Student: A valine on a strand near the N terminus marks the site on our target, a PH domain-containing protein from Nonomuraea. The binder is a nanobody, and both chains are numbered sequentially.

The target, possibly one domain of the protein: MSLVLNPVWWDQGRPGPVAMGALIATDRLLSYVTNEETVFTLARADIRASWRPLRVDLTGAGRRFRLRFLPPGALMRPTGVLQARRKSRALRSWLAATGERPAA

The starting nanobody: QLQLVESGGGLVQAGGSLRLSCTASGSTDLMGWFRQGPGKEREFVASISTKNGSTYYADSVKGRFTISRDNAKNTLYLQMNSLKSEDTAVYYCAAIPSPSVDNGELHWGKGTRVTVSS

Predicted complex (target, then binder):
């Protein structure tokens, strides 16, 4: 299963611009890329996700990434919330769709 | 029903250049290139938004590869310069059909093989 979620916002946790980029999921790898850099590439099996409404915290390779599926500062609109929920569900499904055994 | 047809793969010496092409049969919101080297996972190479022309590159190819698109021909290009042996892979064209709303499943071409000899 492969998919692209675009845009997805990366909340860096302090004052400053919020990065915008694409999540790219293919085979067993998840990448987040912006117009300036590849922020991460992680193996699916190495990712731990902490799910929040319309957001996710991904942990892998000793780093933590806070991602949002709604634009920062946007008003909560019903269509925007549904779109963000679809993005969140798609990523969750990709993370779960592995033939690899989870750590026991 | 979106169809993607790649061309331009081949054998090239290290340090050489090659240009890949991909023609799409319909409208796309995003197009890109991926590659799968021997014994490796398929990885992202580059993408371009057809909406605003924004480009993204994997760090391993930045400064060496250039993605571009000819809207009139509905054709995606990848100019590959300063090729290295680690660039040897099957290169896949991928696209999200238009319109996409909030996410998109990638549609894939059949791939074109690039071999970089030292």
């Amino acid at each position: 299963m492969s998919l692209v979620l675009n845009p997805v916002w990366w909340d860096q946790g302090r004052p400053g611009p919020v990065a915008m980029g694409a999540l790219i999921a293919t085979d067993r790898l998840l990448s987040y890329v912006t117009n300036e850099e590849t922020v991460f590439t992680l193996a699916r099996a190495d990712i731990r996700a902490s799910w929040r409404p319309l957001r996710v915290d991904l942990t892998g390779a000793g780093r933590r990434f806070r991602l949002r599926f709604l634009p920062p500062g946007a008003l909560m609109r019903p269509t925007g919330v549904l779109q963000a929920r679809r993005k969140s569900r798609a990523l969750r499904s990709w993370l779960a769709a592995t033939g690899e055994r989870p750590a026991a | 029903q979106l169809q993607l047809v790649e061309s331009g793969g081949g054998l090239v010496q290290a340090g050489g250049s090659l240009r890949l092409s991909c023609t799409a049969s319909g409208s796309t919101d995003l197009m890109g290139w991926f590659r799968q080297g021997p014994g490796k996972e398929r990885e992202f190479v580059a993408s371009i938004s057809t909406k605003n022309g924004s480009t993204y590159y994997a760090d391993s190819v930045k400064g060496r590869f250039t993605i571009s698109r000819d809207n009139a021909k509905n054709t995606l290009y990848l100019q590959m310069n300063s090729l290295k042996s680690e660039d040897t892979a099957v290169y896949y064209c991928a696209a999200i059909p238009s319109p996409s709303v909030d996410n998109g499943e990638l549609h894939w071409g059949k791939g074109t093989r690039v071999t970089v000899s030292s």

Tutor: All structures here are computed rather than measured, as is every verdict on whether a mutation strengthens, weakens or maintains binding.

Student: Round one makes T55R and N103Y in the binder. What do the old residues touch?

Tutor: The start has no reliable pose, so that is unknown. The pair is expected to help and gives us the current lead. Tyr103 rests against the target's Leu5, Arg86 and Lys87, while Arg55 grazes target Asn35. A ring plausibly suits leucine and those long basic side chains, but neither mutation is isolated.

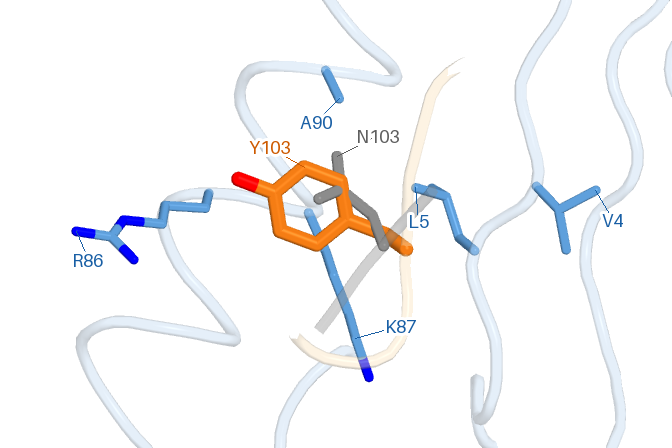
N103Y near target Leu5, Arg86 and Lys87, with the old side chain gray, the new one orange and target residues blue. Only one of the repeated predictions is pictured each time, with dashes for its possible hydrogen bonds; the text counts only contacts that most of the models share.

Student: What about N52S with S54Q?

Tutor: Neither old residue holds a contact. Computed binding goes up, and both mutations are kept. Ser52 stays free, while Gln54 just reaches target Asn35. Its extra length may matter, though the credit cannot be divided.

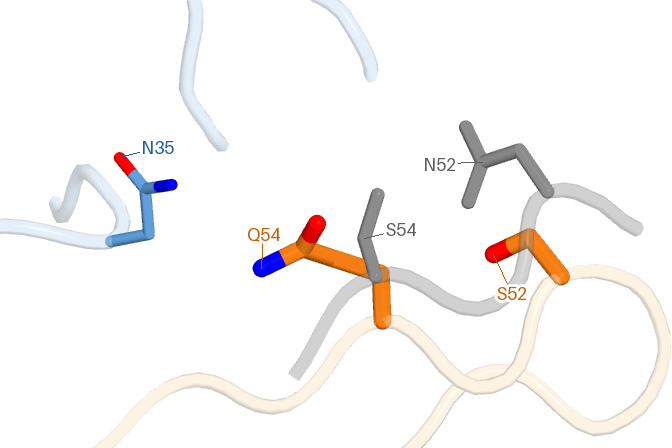
S54Q and N52S, with target Asn35.

Student: And Q54N with V101R?

Tutor: Gln54 brushes target Asn35, and Val101 brushes target Gln83. The pair is expected to hurt, so the current lead stands. Asn54 skims target Met20, while Arg101 packs against Gln83 and hydrogen-bonds to it. An added hydrogen bond does not guarantee a better design.

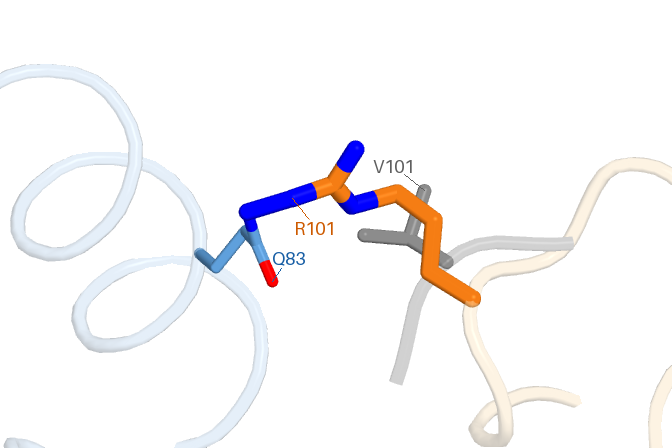
V101R beside target Gln83.

Student: How do Y56S and G104V fare?

Tutor: Tyr56 lies across target Gly21, Ala22, Val33, Thr34 and Asn35, and Gly104 pairs backbone to backbone with target Val4. Computed binding goes down sharply, leaving no dependable pose. Serine probably covers too little of that patch, and valine may crowd the paired backbones.

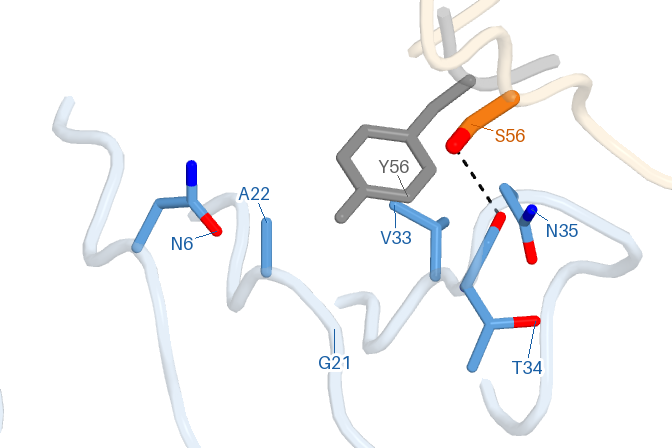
Y56S among target Gly21, Ala22, Val33, Thr34 and Asn35.

Student: What happens with D102P and Y103N?

Tutor: Asp102 has a backbone hydrogen bond to target Asn6 and a salt bridge to target Lys87, while Tyr103 lies against Leu5, Arg86 and Lys87. This is expected to hurt greatly, and the binder cannot be placed with confidence. Proline lacks a backbone NH and asparagine lacks the ring, so either could contribute.

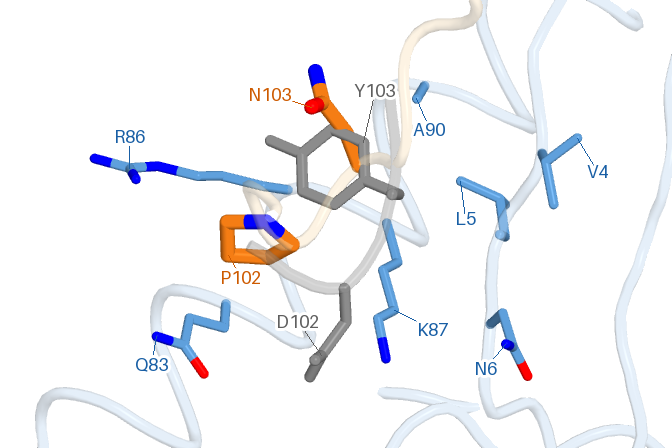
Y103N and D102P, with target Leu5, Asn6, Arg86 and Lys87.

Student: Next come I96V and G104N.

Tutor: Ile96 lightly touches target Val4, the backbone partner of Gly104. Computed binding goes down, and the binder sits differently. Val96 grazes target Gly73 and Met76, while Asn104 meets target Pro17 and pairs with the backbone of Val18. The shift suggests that the original arrangement accommodates this pair poorly.

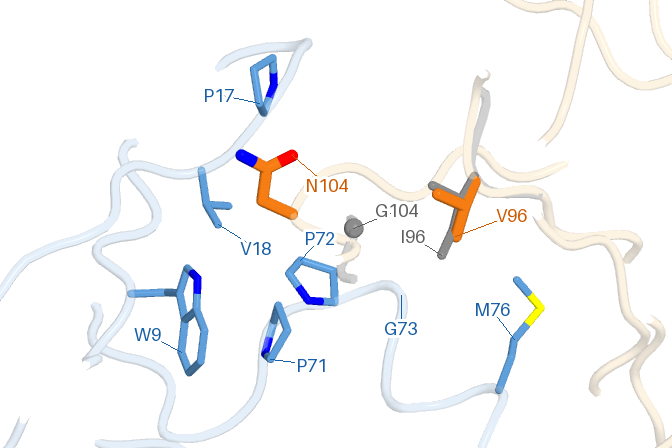
G104N and I96V, with the old binder laid onto the new pose near target Pro17, Val18, Gly73 and Met76.

Student: What does V101N do alone?

Tutor: Val101 makes only glancing contact with target Gln83. The mutation is expected to help and joins the current lead. Asn101 settles against Gln83, perhaps because a small amide suits that polar neighbour.

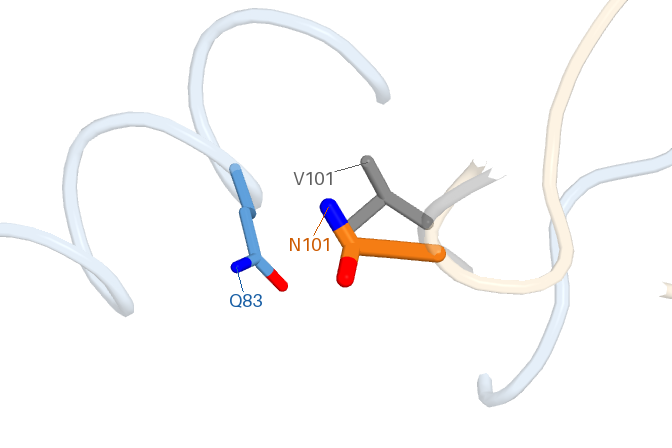
V101N beside target Gln83.

Student: And Y103D?

Tutor: Tyr103 leans on target Leu5, Arg86 and Lys87. Computed binding is about unchanged, and the current lead keeps tyrosine. Asp103 only skims target Leu3, Leu5 and Ala90. Binder Leu30 gains contact with target Val4, while binder Glu41, Asp59 and Asn101 lose contacts. Evidently the ring is not indispensable, although the contacts do not explain the tie.

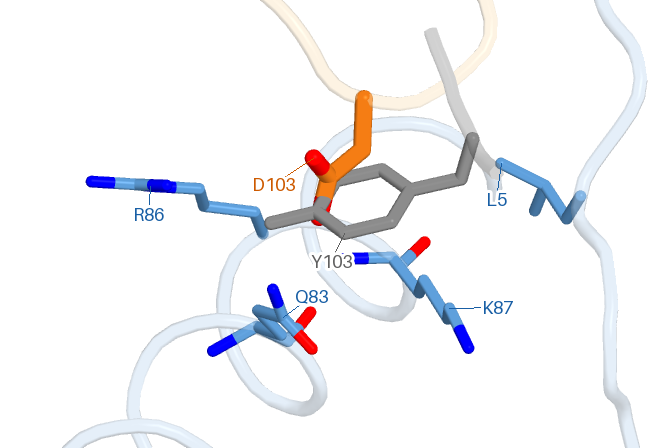
Y103D, with the old binder laid onto the new pose near target Leu5, Gln83, Arg86 and Lys87.

Student: What about G104T?

Tutor: Gly104 hydrogen-bonds to the backbone of target Val4. Computed binding goes down steeply, and no credible pose remains. A branched side chain may not fit where the backbones approach so closely.

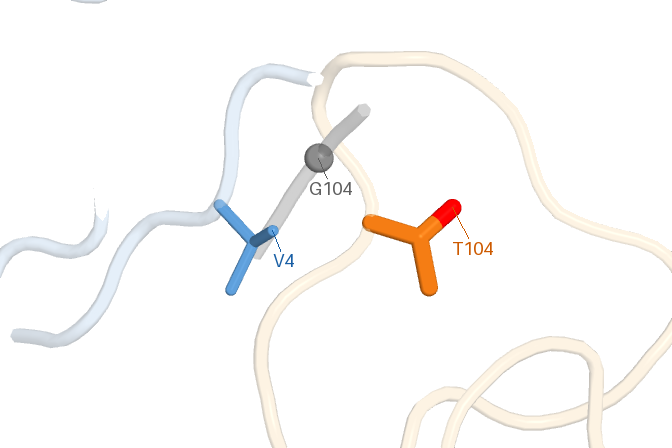
G104T beside target Val4.

Student: How does D102T compare?

Tutor: In the current lead, Asp102 rests against target Asn6. Threonine is expected to hurt. It makes a backbone hydrogen bond with Asn6, but binder Asn101 leaves target Gln83. Losing a negative charge near target Lys87 might matter, though the earlier salt bridge is not a constant feature.

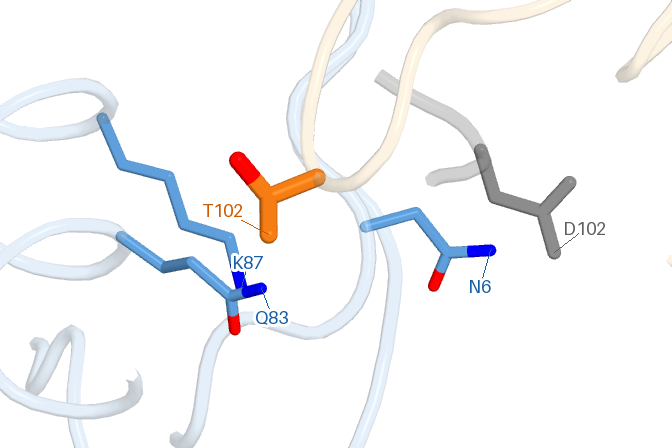
D102T, with the old binder laid onto the new pose near target Asn6, Gln83 and Lys87.

Student: The next round pairs D102Y with L106F.

Tutor: Asp102 touches target Asn6, while Leu106 pairs with the backbone of target Ser2 and nestles against Ser2 and Val4. Computed binding goes far down, with no trustworthy pose. The rings may be too bulky along this strand, but their effects cannot be separated.

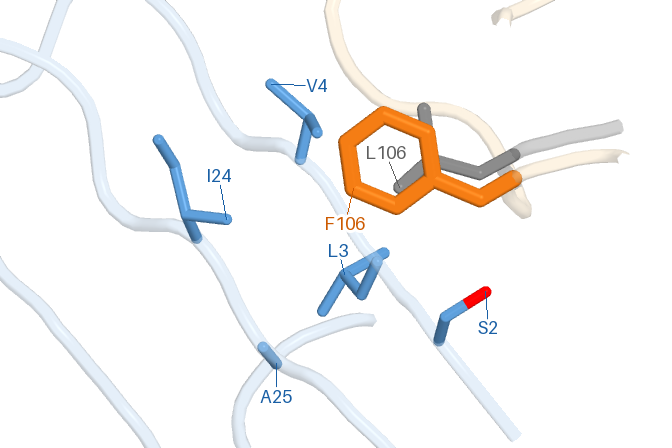
L106F among target Ser2, Leu3, Val4 and Ile24.

Student: What about Q54N by itself?

Tutor: Here Gln54 hydrogen-bonds to target Asn35. Shortening it is expected to hurt badly. Asn54 keeps no lasting contact. Reduced reach may contribute, though that contact is only faint in earlier models and hardly explains so large a drop.

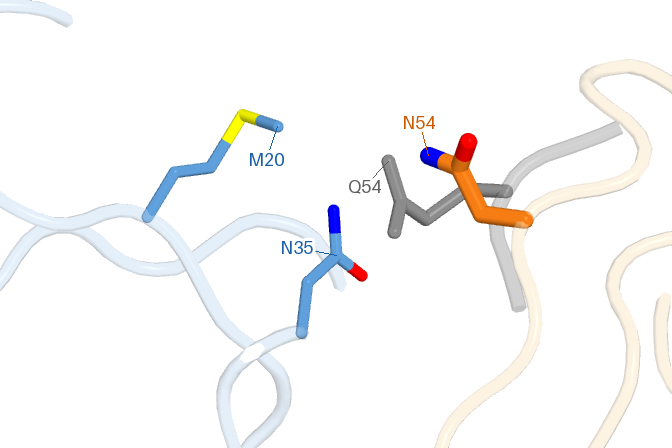
Q54N near target Met20 and Asn35.

Student: And I96Y with D102F?

Tutor: Ile96 grazes target Val4, and Asp102 lies against target Asn6. Computed binding goes down heavily. Tyr96 packs against Val4 and bonds to its backbone, but Phe102 has no stable contact. The binder also loses Gly104's pairing with Val4, Lys62's bond to target Asn35 and Asn101's contact with target Gln83. Tyrosine may be competing with Gly104 for the same backbone.

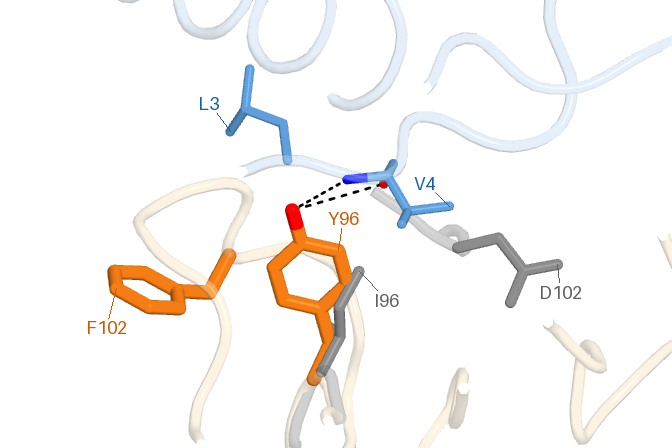
D102F and I96Y, with the old binder laid onto the new pose near target Leu3 and Val4.

Student: What follows from Y56G?

Tutor: Tyr56 covers the target patch around Ala22 and Val33 and hydrogen-bonds to target Asn6. Removing its side chain is expected to hurt severely, and the pose becomes uncertain. Tyrosine probably suits this spot by offering both a broad face and a polar tip.

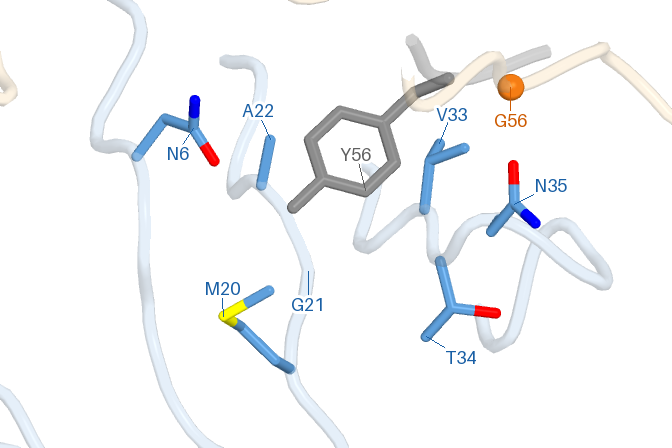
Y56G among target Asn6, Gly21, Ala22, Val33 and Asn35.

Student: And G104A?

Tutor: Gly104 again starts out paired with target Val4. Computed binding goes down drastically, and no convincing pose emerges. Even a methyl group seems too much, whether because space is tight or because the loop needs backbone angles that favor glycine.

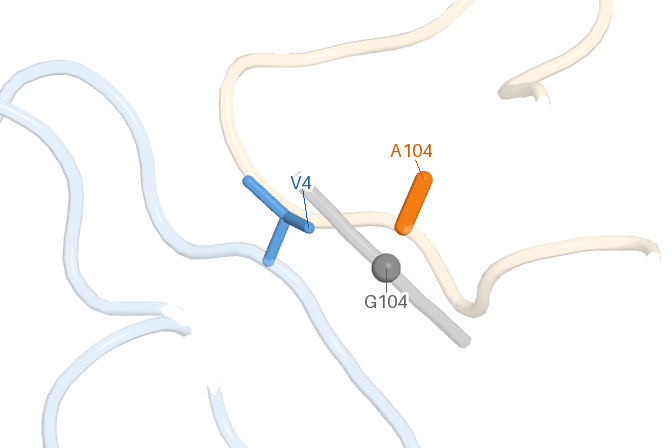
G104A beside target Val4.

Student: What does D29N do?

Tutor: Binder Asp29 has no persistent contact with the target. Computed binding goes up, so the mutation enters the current lead. Asn29 has none either, but neighbouring Leu30 now meets target Val4, while Asn101 loses target Gln83. The effect may be indirect, and the contacts do not settle its cause.

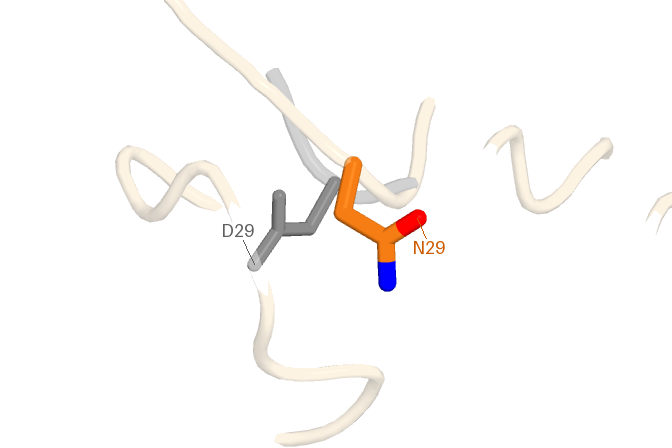
D29N, with no target residue close enough to draw.

Student: How about Q54S?

Tutor: Gln54 now only brushes target Met20 and Asn35. Serine is expected to make little difference, and the current lead retains glutamine. Ser54 grazes target Asn6, to which binder Asp102 gains a hydrogen bond. Since a shorter residue is tolerated, length alone cannot explain the asparagine result.

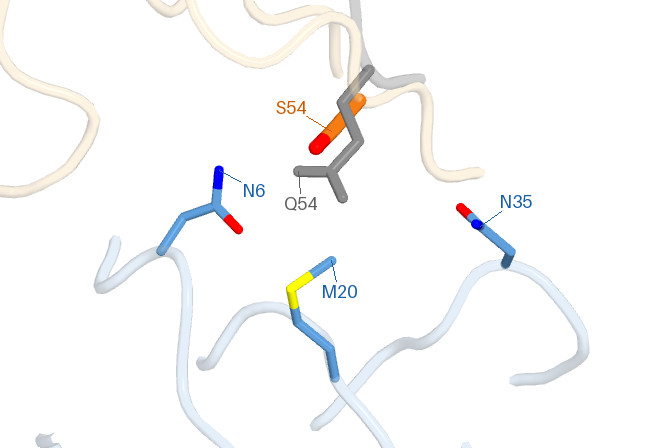
Q54S near target Asn6, Met20 and Asn35.

Student: What of D102V with Y103W?

Tutor: Asp102 touches target Asn6 and pairs with its backbone, while Tyr103 contacts target Leu5, Gln83, Arg86 and Lys87. Together they are expected to hurt a great deal. Trp103 keeps most of that packing and, like binder Asn101, hydrogen-bonds to Gln83. However, Val102 scarcely reaches Asn6, binder Tyr56 loses its bond there, and Leu30 leaves target Val4. Those losses may outweigh the new bonds.

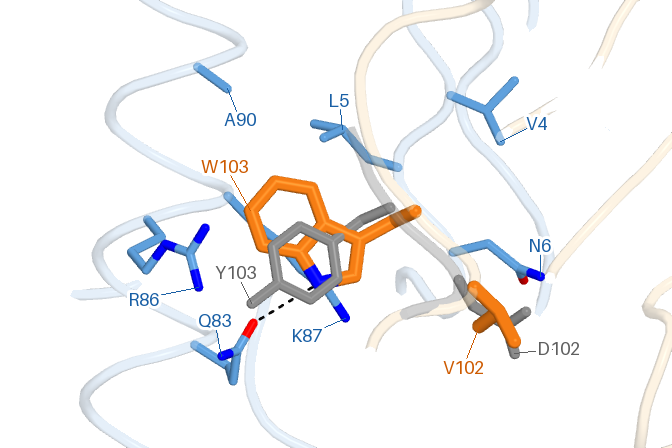
Y103W and D102V, with target Leu5, Asn6, Gln83, Arg86 and Lys87.

Student: And I96A?

Tutor: Ile96 just touches target Val4. With alanine, computed binding goes down by a wide margin. Ala96 holds no contact, binder Asp102 shifts its packing from target Asn6 to Pro7 and Gln83, and Tyr103 loses target Lys87. Isoleucine may therefore brace the binder's own loop.

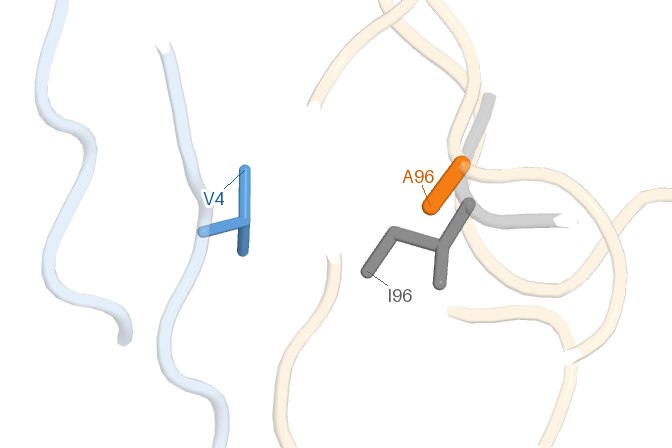
I96A near target Val4.

Student: Which design ranks highest overall?

Tutor: The one carrying D29N, N52S, S54Q, T55R, V101N and N103Y. Its computed binding is far better than the start's, and its interface is confidently predicted.

Its sequence: QLQLVESGGGLVQAGGSLRLSCTASGSTNLMGWFRQGPGKEREFVASISTKSGQRYYADSVKGRFTISRDNAKNTLYLQMNSLKSEDTAVYYCAAIPSPSNDYGELHWGKGTRVTVSS

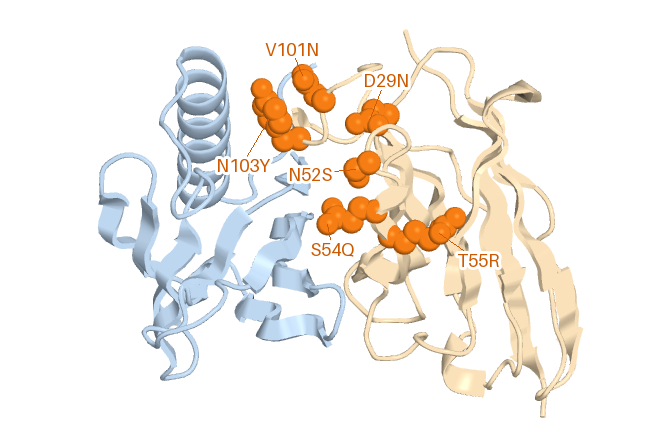
The final complex, with the target pale blue, the binder pale orange and side chains that differ from the start as orange spheres.

Student: So what does this target want from a binder?

Tutor: The predictions favor a loop that pairs with the target's N-terminal stretch, with binder Asp102, Gly104 and Leu106 bonding to the backbones of Asn6, Val4 and Ser2. They favor glycine at 104 and aspartate at 102, with isoleucine at 96 as likely support. Leucine fits at 106, though it is never varied alone.

They also favor binder Tyr56 over the patch around target Ala22 and Val33. Binder Phe34 and Phe44 add hydrophobic contact around target Ile24, and binder Asp59 and Lys62 bond to the target backbone, but these go untested. Position 103 accepts tyrosine or aspartate, 54 accepts glutamine or serine, and asparagine is preferred at 29 and 101.

The predictions argue against any side chain at 104, stripping the ring from 56, alanine at 96, asparagine at 54, and bulky replacements that gain contacts at the expense of backbone pairing.